# Nanobody substitutions against a DUF4326 domain-containing protein

The target is a bacterial DUF4326 domain-containing protein: MEPRRIQMRRSAGWRKPPEAIYVGRPTIWGNPWVVGGRAHGALGPQEAQAKYEQALTRGELRDRQGNALIDRIRELEGHDLACWCAPGQACHADVLLRYANTPR

The starting nanobody, numbered sequentially like the target: EVQLLESGGGEVQPGGSLRLSCAASGFTFSTYIMSWYRQAPGKQREWVSVITLFGGTNYAESVKGRFTISRDNAKNTLYLQMSSLRAEDTAVYYCARERITGDGKDVDSWGQGTLVTVKP

The predicted pose of the binder on its target:
Amino acid sequence: MEPRRIQMRRSAGWRKPPEAIYVGRPTIWGNPWVVGGRAHGALGPQEAQAKYEQALTRGELRDRQGNALIDRIRELEGHDLACWCAPGQACHADVLLRYANTPR
Amino acid sequence: EVQLLESGGGEVQPGGSLRLSCAASGFTFSTYIMSWYRQAPGKQREWVSVITLFGGTNYAESVKGRFTISRDNAKNTLYLQMSSLRAEDTAVYYCARERITGDGKDVDSWGQGTLVTVKP
């Protein structure tokens, strides 16, 4: 009924449901901010998510043709969104779900 | 009915500080982008700051480093901490609820405003 976030899995035989849209790298929807790690000062999941949201709402995330992703957000409406983040972890897919499915 | 009620305005000396509050009701506060605008006498209303659903913030260049926007979703309240105030910050400050659509920072609801006066 309501769209959900789905975790991508590496298990043999696992396939993403056909109706779900993968929103991780290297797709246009991928989050350019790296979570964790020692390079560049580690970002927590919440911080990376907030940076993604800020960039999305400012029109700074763009496809190859220069179109702002926020103007394309409705392409994701009604679809489950797949990413690699663990269940319960703050993720850019949560941002996409919220903005794609908010009533106009 | 959507209501936004600003408070915390007043008179302050240059270099002083004020904290503005905006009490929100009539909608699910945590699901809306919120912003502050201001209008000096005889001027157009201008954008000051925005805070997004997951905590992203941005500021007009004229206030960066001096103003801090924040929200408390449990209290349905938006805040603006103002410091190093200048005469040009004198204005009526408005709380605003923004549309989430991609047509930008369009406001769909305004508060009544609270006056900030920076006196010499």
């Amino acid at each position: 009924m309501e769209p959900r976030r789905i975790q991508m899995r590496r298990s043999a035989g696992w396939r993403k449901p056909p109706e779900a849209i993968y929103v991780g790298r290297p797709t246009i929807w991928g989050n350019p901010w790296v979570v964790g790690g020692r390079a560049h000062g580690a970002l927590g999941p919440q911080e990376a998510q907030a940076k993604y949201e800020q960039a999305l709402t400012r029109g700074e995330l763009r496809d190859r043709q220069g179109n702002a992703l926020i103007d394309r957000i409705r392409e994701l409406e009604g679809h489950d969104l797949a990413c690699w983040c663990a269940p319960g972890q703050a993720c850019h897919a949560d941002v996409l779900l919220r903005y794609a499915n908010t009533p106009r | 009915e959507v209501q936004l009620l600003e408070s915390g305005g007043g008179e302050v000396q240059p270099g002083g500080s004020l904290r503005l509050s905006c009490a929100a009701s009539g909608f699910t506060f945590s699901t809306y982008i919120m912003s502050w605008y201001r209008q000096a006498p005889g001027k157009q209303r201008e954008w000051v700051s925005v805070i997004t659903l997951f905590g992203g913030t941005n500021y007009a260049e004229s206030v960066k480093g001096r103003f801090t926007i924040s929200r408390d979703n449990a209290k349905n309240t938006l805040y603006l901490q103002m410091s190093s105030l200048r005469a040009e910050d004198t204005a009526v400050y408005y709380c605003a609820r923004e549309r989430i659509t991609g047509d930008g920072k369009d406001v769909d609801s305004w508060g009544q405003g609270t006056l900030v006066t920076v006196k010499p």

All structures and effects on binding described here are computed predictions, not measurements.

## F54Q

Q: What happens when polar glutamine replaces the aromatic F54 in the binder's CDR2?

A: F54Q is predicted to be deleterious. The original ring rests against target Q49, E53, D94, V95 and R98, and its backbone hydrogen-bonds to E53. The variant cannot be placed reliably, perhaps because glutamine lacks that broad nonpolar face.

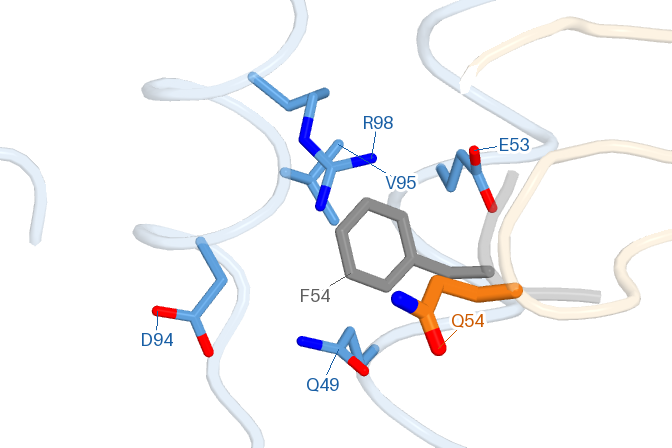
F54Q overlaid on the earlier pose, with the old side chain gray, the new one orange, and target Q49, E53, D94, V95 and R98 blue. These views use one predicted model apiece and draw its polar contacts as dashes; the description keeps to bonds found in a majority of the models.

## F54Y

Q: Suppose the ring stays and gains a hydroxyl. How does F54Y fare?

A: It comes out behind the start in the prediction. Tyrosine could in principle cover the same target patch, but no dependable pose emerges. Aromaticity alone seems insufficient, and the hydroxyl may be hard to accommodate.

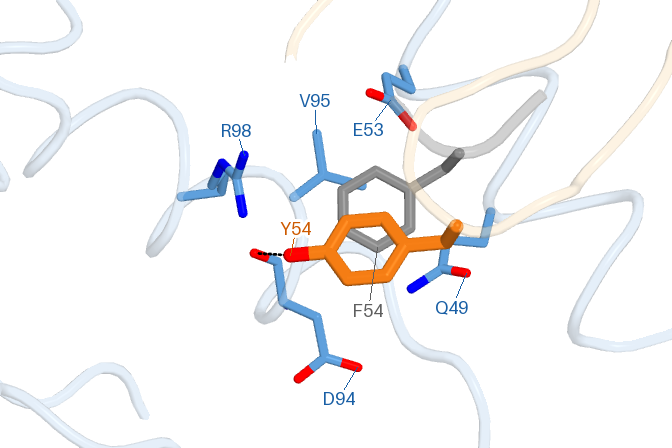
F54Y beside target Q49, E53, D94, V95 and R98.

## N58Q

Q: What does lengthening a CDR2 amide by one carbon, N58Q, do?

A: The substitution is predicted to be neutral, so the starting design stays. Binder N58 touches and hydrogen-bonds to target R58. Glutamine offers similar chemistry, although the variant's placement is too uncertain to say whether the bond survives.

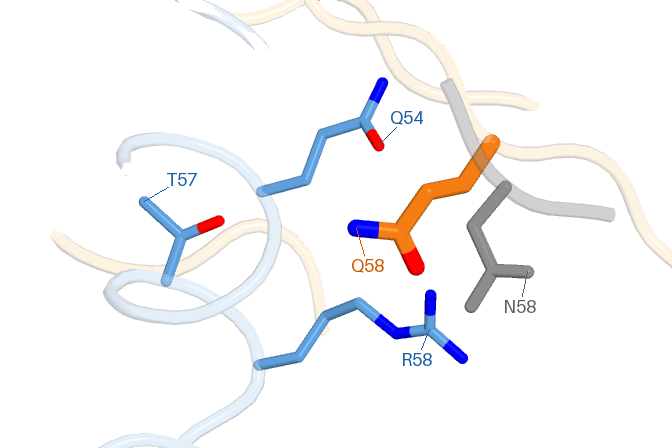
N58Q near target Q54, T57 and R58.

## F54S

Q: How about a small polar side chain in CDR2, with F54S?

A: F54S is predicted to diminish binding relative to the start. No trustworthy pose results, but serine is probably too short to span the surface that phenylalanine covers, from target Q49 to V95.

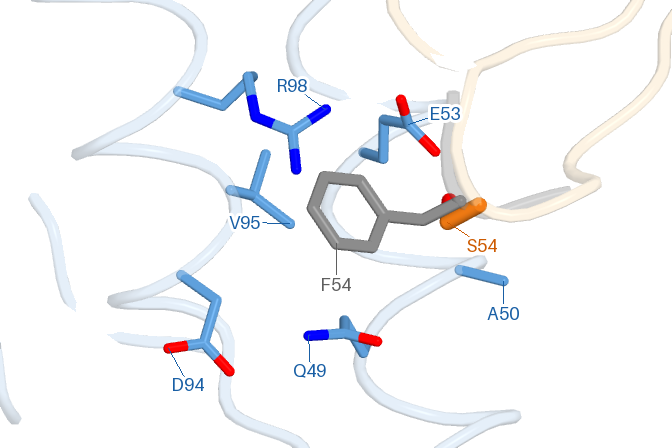
F54S on the earlier pose, with target Q49, A50, E53, D94, V95 and R98.

## I100L

Q: In CDR3, I100L only moves a side-chain branch. What would you expect?

A: I100L is predicted to boost binding and becomes the best design so far. Binder I100 contacts only target Y99, whereas leucine also reaches T57 and I70. Its more distant branch may fit this largely nonpolar patch better. Elsewhere, binder T31 gains contact with target T102 and P103, and binder F54 with target Y99.

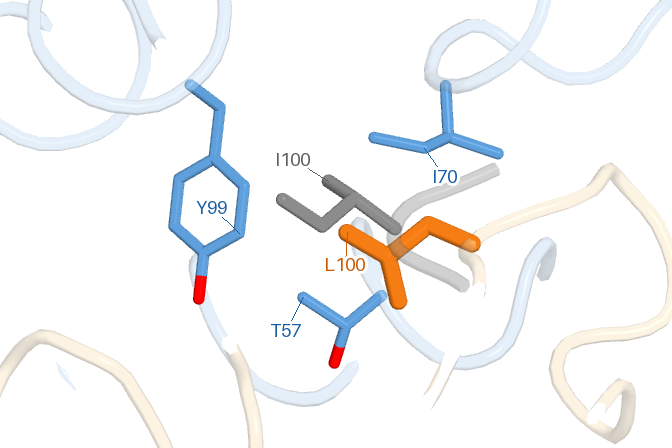
I100L with target T57, I70 and Y99, the old binder overlaid on the new pose.

## G102W

Q: With I100L carried forward, what follows from putting tryptophan into CDR3 as G102W?

A: The prediction puts it far behind the best design so far. The backbone of binder G102 hydrogen-bonds to target R62 and D71. The variant has no clear placement; a large side chain plausibly obstructs that close approach.

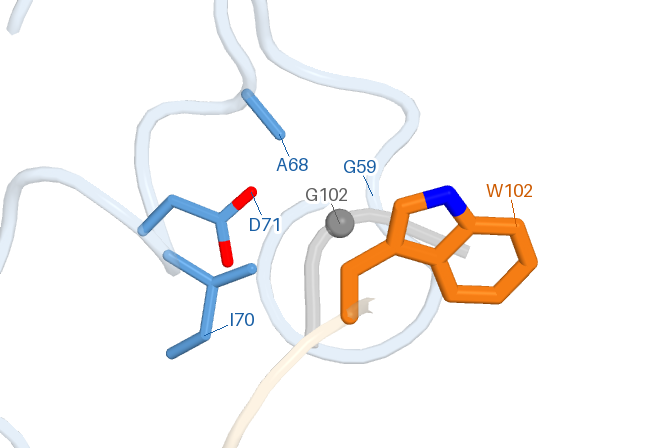
G102W on the earlier pose, with target G59, A68, I70 and D71.

## F54R

Q: What if F54R brings a positive charge into CDR2?

A: It is predicted to impair binding severely. Binder F54 lies against acidic target E53 and D94, but also V95, Y99 and basic R98. The variant's pose is unresolved, and any attraction to the acids apparently cannot replace the ring's packing.

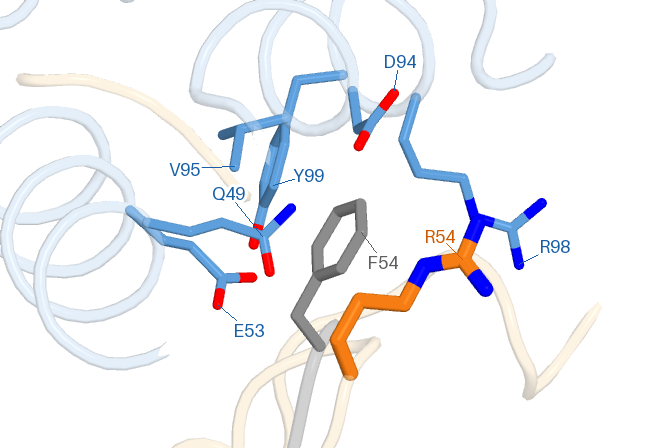
F54R on the earlier pose, among target residues including E53, D94 and R98.

## G104Y

Q: G104Y places an aromatic ring farther along CDR3. How does it compare?

A: It is predicted to be strongly deleterious. Binder G104 has no persistent target contact and the variant has no reliable pose, so contacts do not explain this. The loop may need a backbone shape that glycine adopts easily.

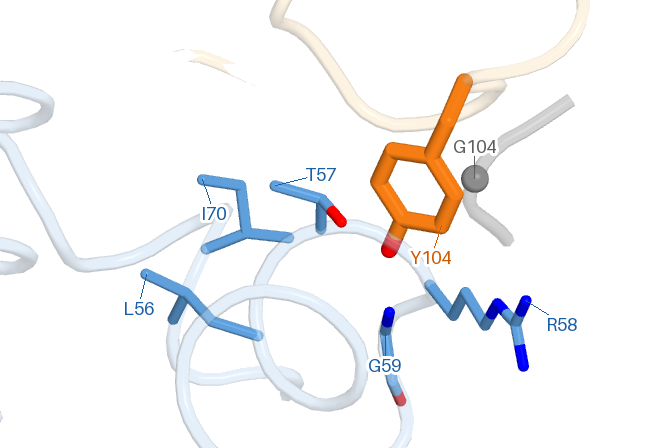
G104Y near target L56, T57, R58, G59 and I70.

## F54S with I100L

Q: How does serine at binder position 54 behave now that I100L is present?

A: F54S comes out far behind in the prediction, a wider gap than before. The ring it removes now also meets target Y99, so there may be more packing to lose. Again, the variant cannot be positioned with confidence.

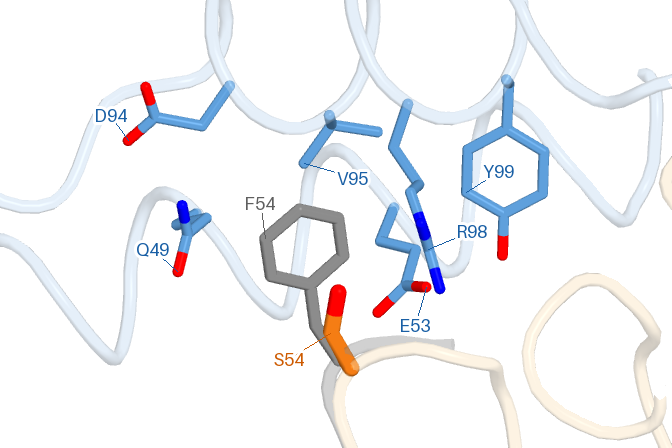
F54S on the earlier pose, among target residues including E53, V95 and Y99.

## G56N

Q: What comes of giving a CDR2 glycine a short amide side chain, G56N?

A: G56N is predicted to be beneficial and joins I100L in the best design so far. Glycine only grazes target E53; asparagine hydrogen-bonds to it and lies against target A50 and Q54. A neutral hydrogen-bond donor seems well suited to this acidic spot.

Meanwhile, binder L100 trades target T57 and I70 for T102, and binder G102 loses its backbone bond to target R62.

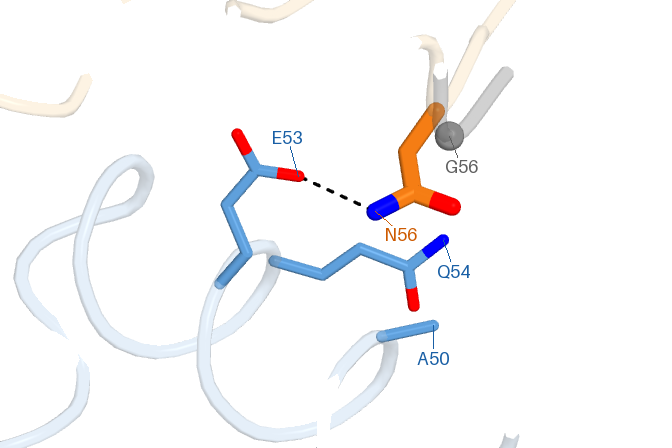
G56N beside target A50, E53 and Q54.

## F54H

Q: On the G56N/I100L design, what does the smaller aromatic ring of F54H do?

A: It is predicted to diminish binding sharply. Phenylalanine's contacts, including target V95 and Y99, give way to an uncertain pose. Histidine is more polar, like every replacement tried here, suggesting that the site prefers a fully nonpolar ring.

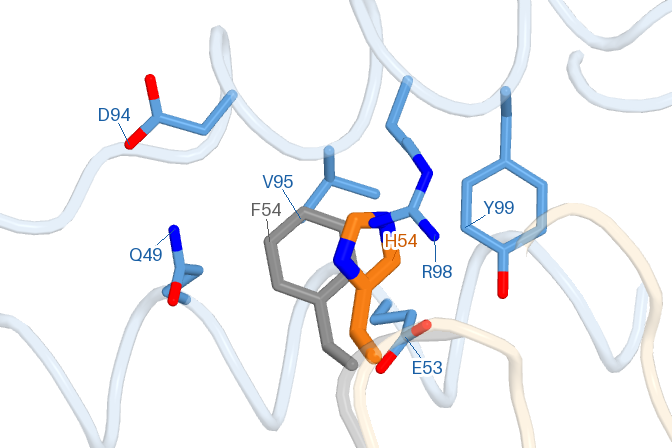
F54H on the earlier pose, among target residues including V95, R98 and Y99.

## N56E

Q: N56E exchanges the new CDR2 amide for a longer acid. Which way does it go?

A: It falls far behind in the prediction. Binder N56 hydrogen-bonds to target E53, whereas charged glutamate cannot donate such a bond and would probably repel E53. Without a dependable pose, that remains an inference.

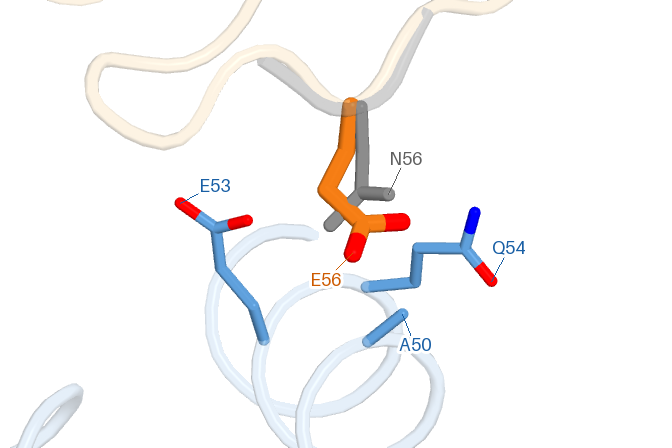
N56E on the earlier pose, with target A50, E53 and Q54.

## I33Y

Q: Turning to CDR1, what is the effect of I33Y?

A: The predicted effect is strongly deleterious. Binder I33 nestles against target T57 and Y99, while the variant finds no convincing placement. Tyrosine may be too bulky for a space that suits a compact aliphatic side chain.

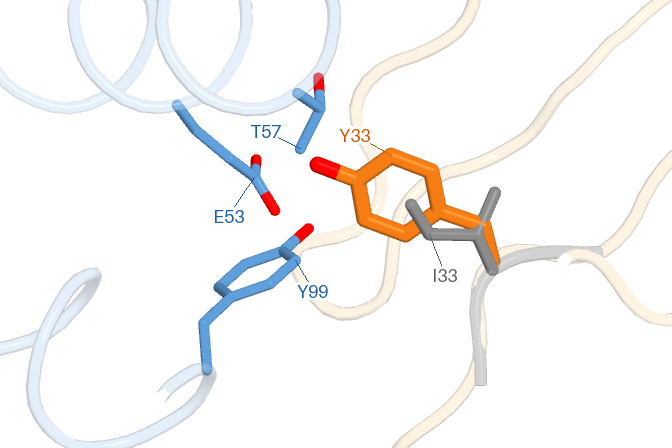
I33Y on the earlier pose, with target E53, T57 and Y99.

## G102E

Q: What about introducing an acid into CDR3 with G102E?

A: G102E is predicted to impair binding greatly. In the best design so far, binder G102 only brushes target T57, R58, G59 and I70, and the variant's pose is uncertain. Since glutamate and tryptophan both fare badly, glycine's small size or flexibility is probably what matters.

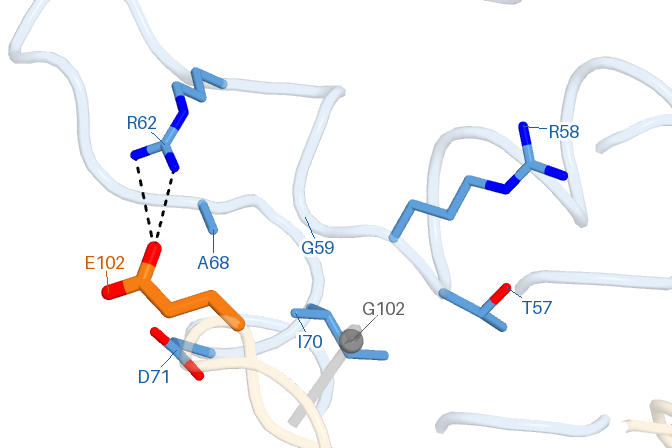
G102E among target residues including R58, R62, I70 and D71.

## E98R

Q: E98R reverses a charge near the beginning of the binder's CDR3. What happens?

A: It is predicted to improve binding greatly, making G56N/E98R/I100L the best design so far. Neither glutamate nor arginine here touches the target consistently, so direct contacts do not explain the gain.

Elsewhere, binder L100 returns to target I70 and leaves T102, and binder G102 regains its backbone bond to target R62. Arginine may act indirectly, through loop shape or overall charge.

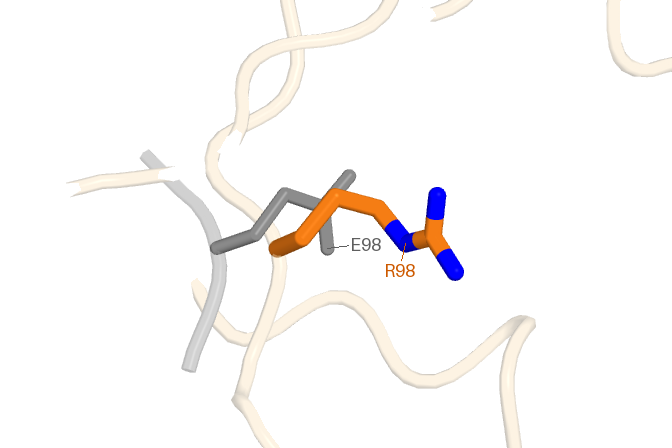
E98R, with no target residue close enough to be drawn.

## K105I

Q: With E98R kept, how does swapping a CDR3 lysine for a nonpolar residue, K105I, turn out?

A: The variant comes out behind in the prediction. Binder K105 makes no lasting target contact, and isoleucine merely skims target T57. The contacts give no clear cause, though a mostly exposed position may favor a charged side chain.

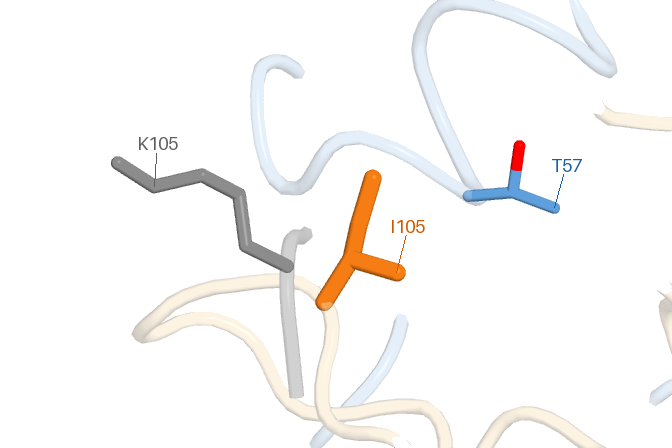
K105I near target T57.

## N58P

Q: What does constraining the CDR2 backbone with N58P do?

A: N58P is predicted to be neutral and is not carried forward. Binder N58 by now only grazes target R58, and proline touches target Q54 just as lightly. Binder L100 gains target T57 while binder T31 loses target P103. As with N58Q, the side chain here appears to matter little.

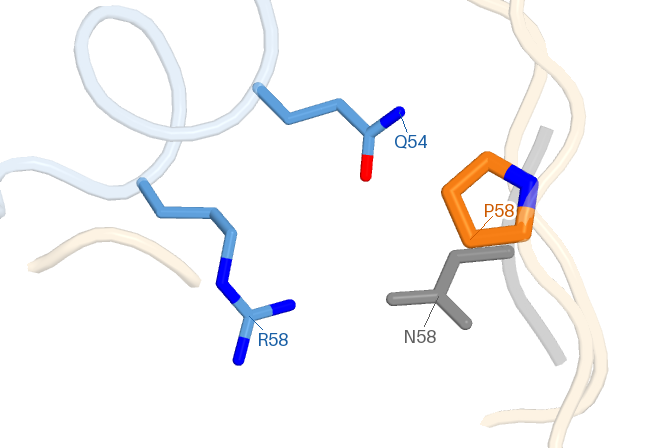
N58P near target Q54 and R58.

## G56N/E98R/I100L

The best design overall carries G56N/E98R/I100L and comes out far ahead of the start in the prediction, with a confidently modelled interface.

Its sequence is: EVQLLESGGGEVQPGGSLRLSCAASGFTFSTYIMSWYRQAPGKQREWVSVITLFGNTNYAESVKGRFTISRDNAKNTLYLQMSSLRAEDTAVYYCARRRLTGDGKDVDSWGQGTLVTVKP

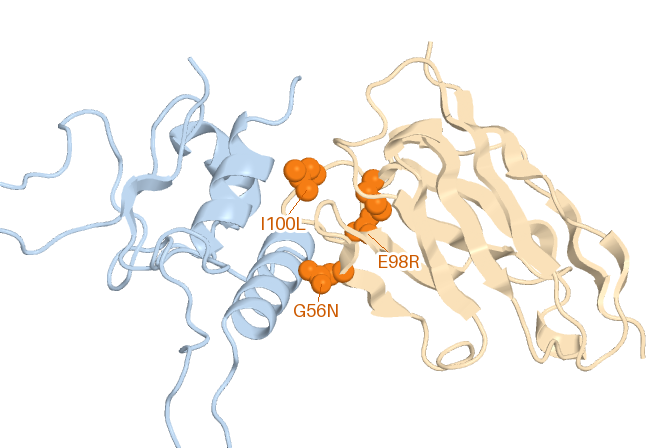
The whole final complex, with the target pale blue, the binder pale orange and the G56N/E98R/I100L side chains as orange spheres.

## What this target wants from a binder

The predictions favor a CDR2 built around target E53, which hydrogen-bonds to binder T52 and N56 and to the backbones of binder L53 and F54. Phenylalanine is preferred at binder position 54, covering the helical surface around target V95, and a short neutral amide at 56.

Compact aliphatic side chains suit target Y99, which meets binder I33, L53 and L100. In CDR1, binder T31 also rests on target T102 and P103, and the backbone of binder S30 bonds to target R98. In CDR3, the predictions favor glycine at 102, whose backbone bonds to target R62 and D71, along with binder R98, G104 and K105, which seem to help indirectly.

They argue against replacing binder F54 with anything more polar, or placing an acid at 56, tyrosine at 33, sizeable side chains at 102 or 104, or isoleucine at 105. Binder position 58 appears tolerant.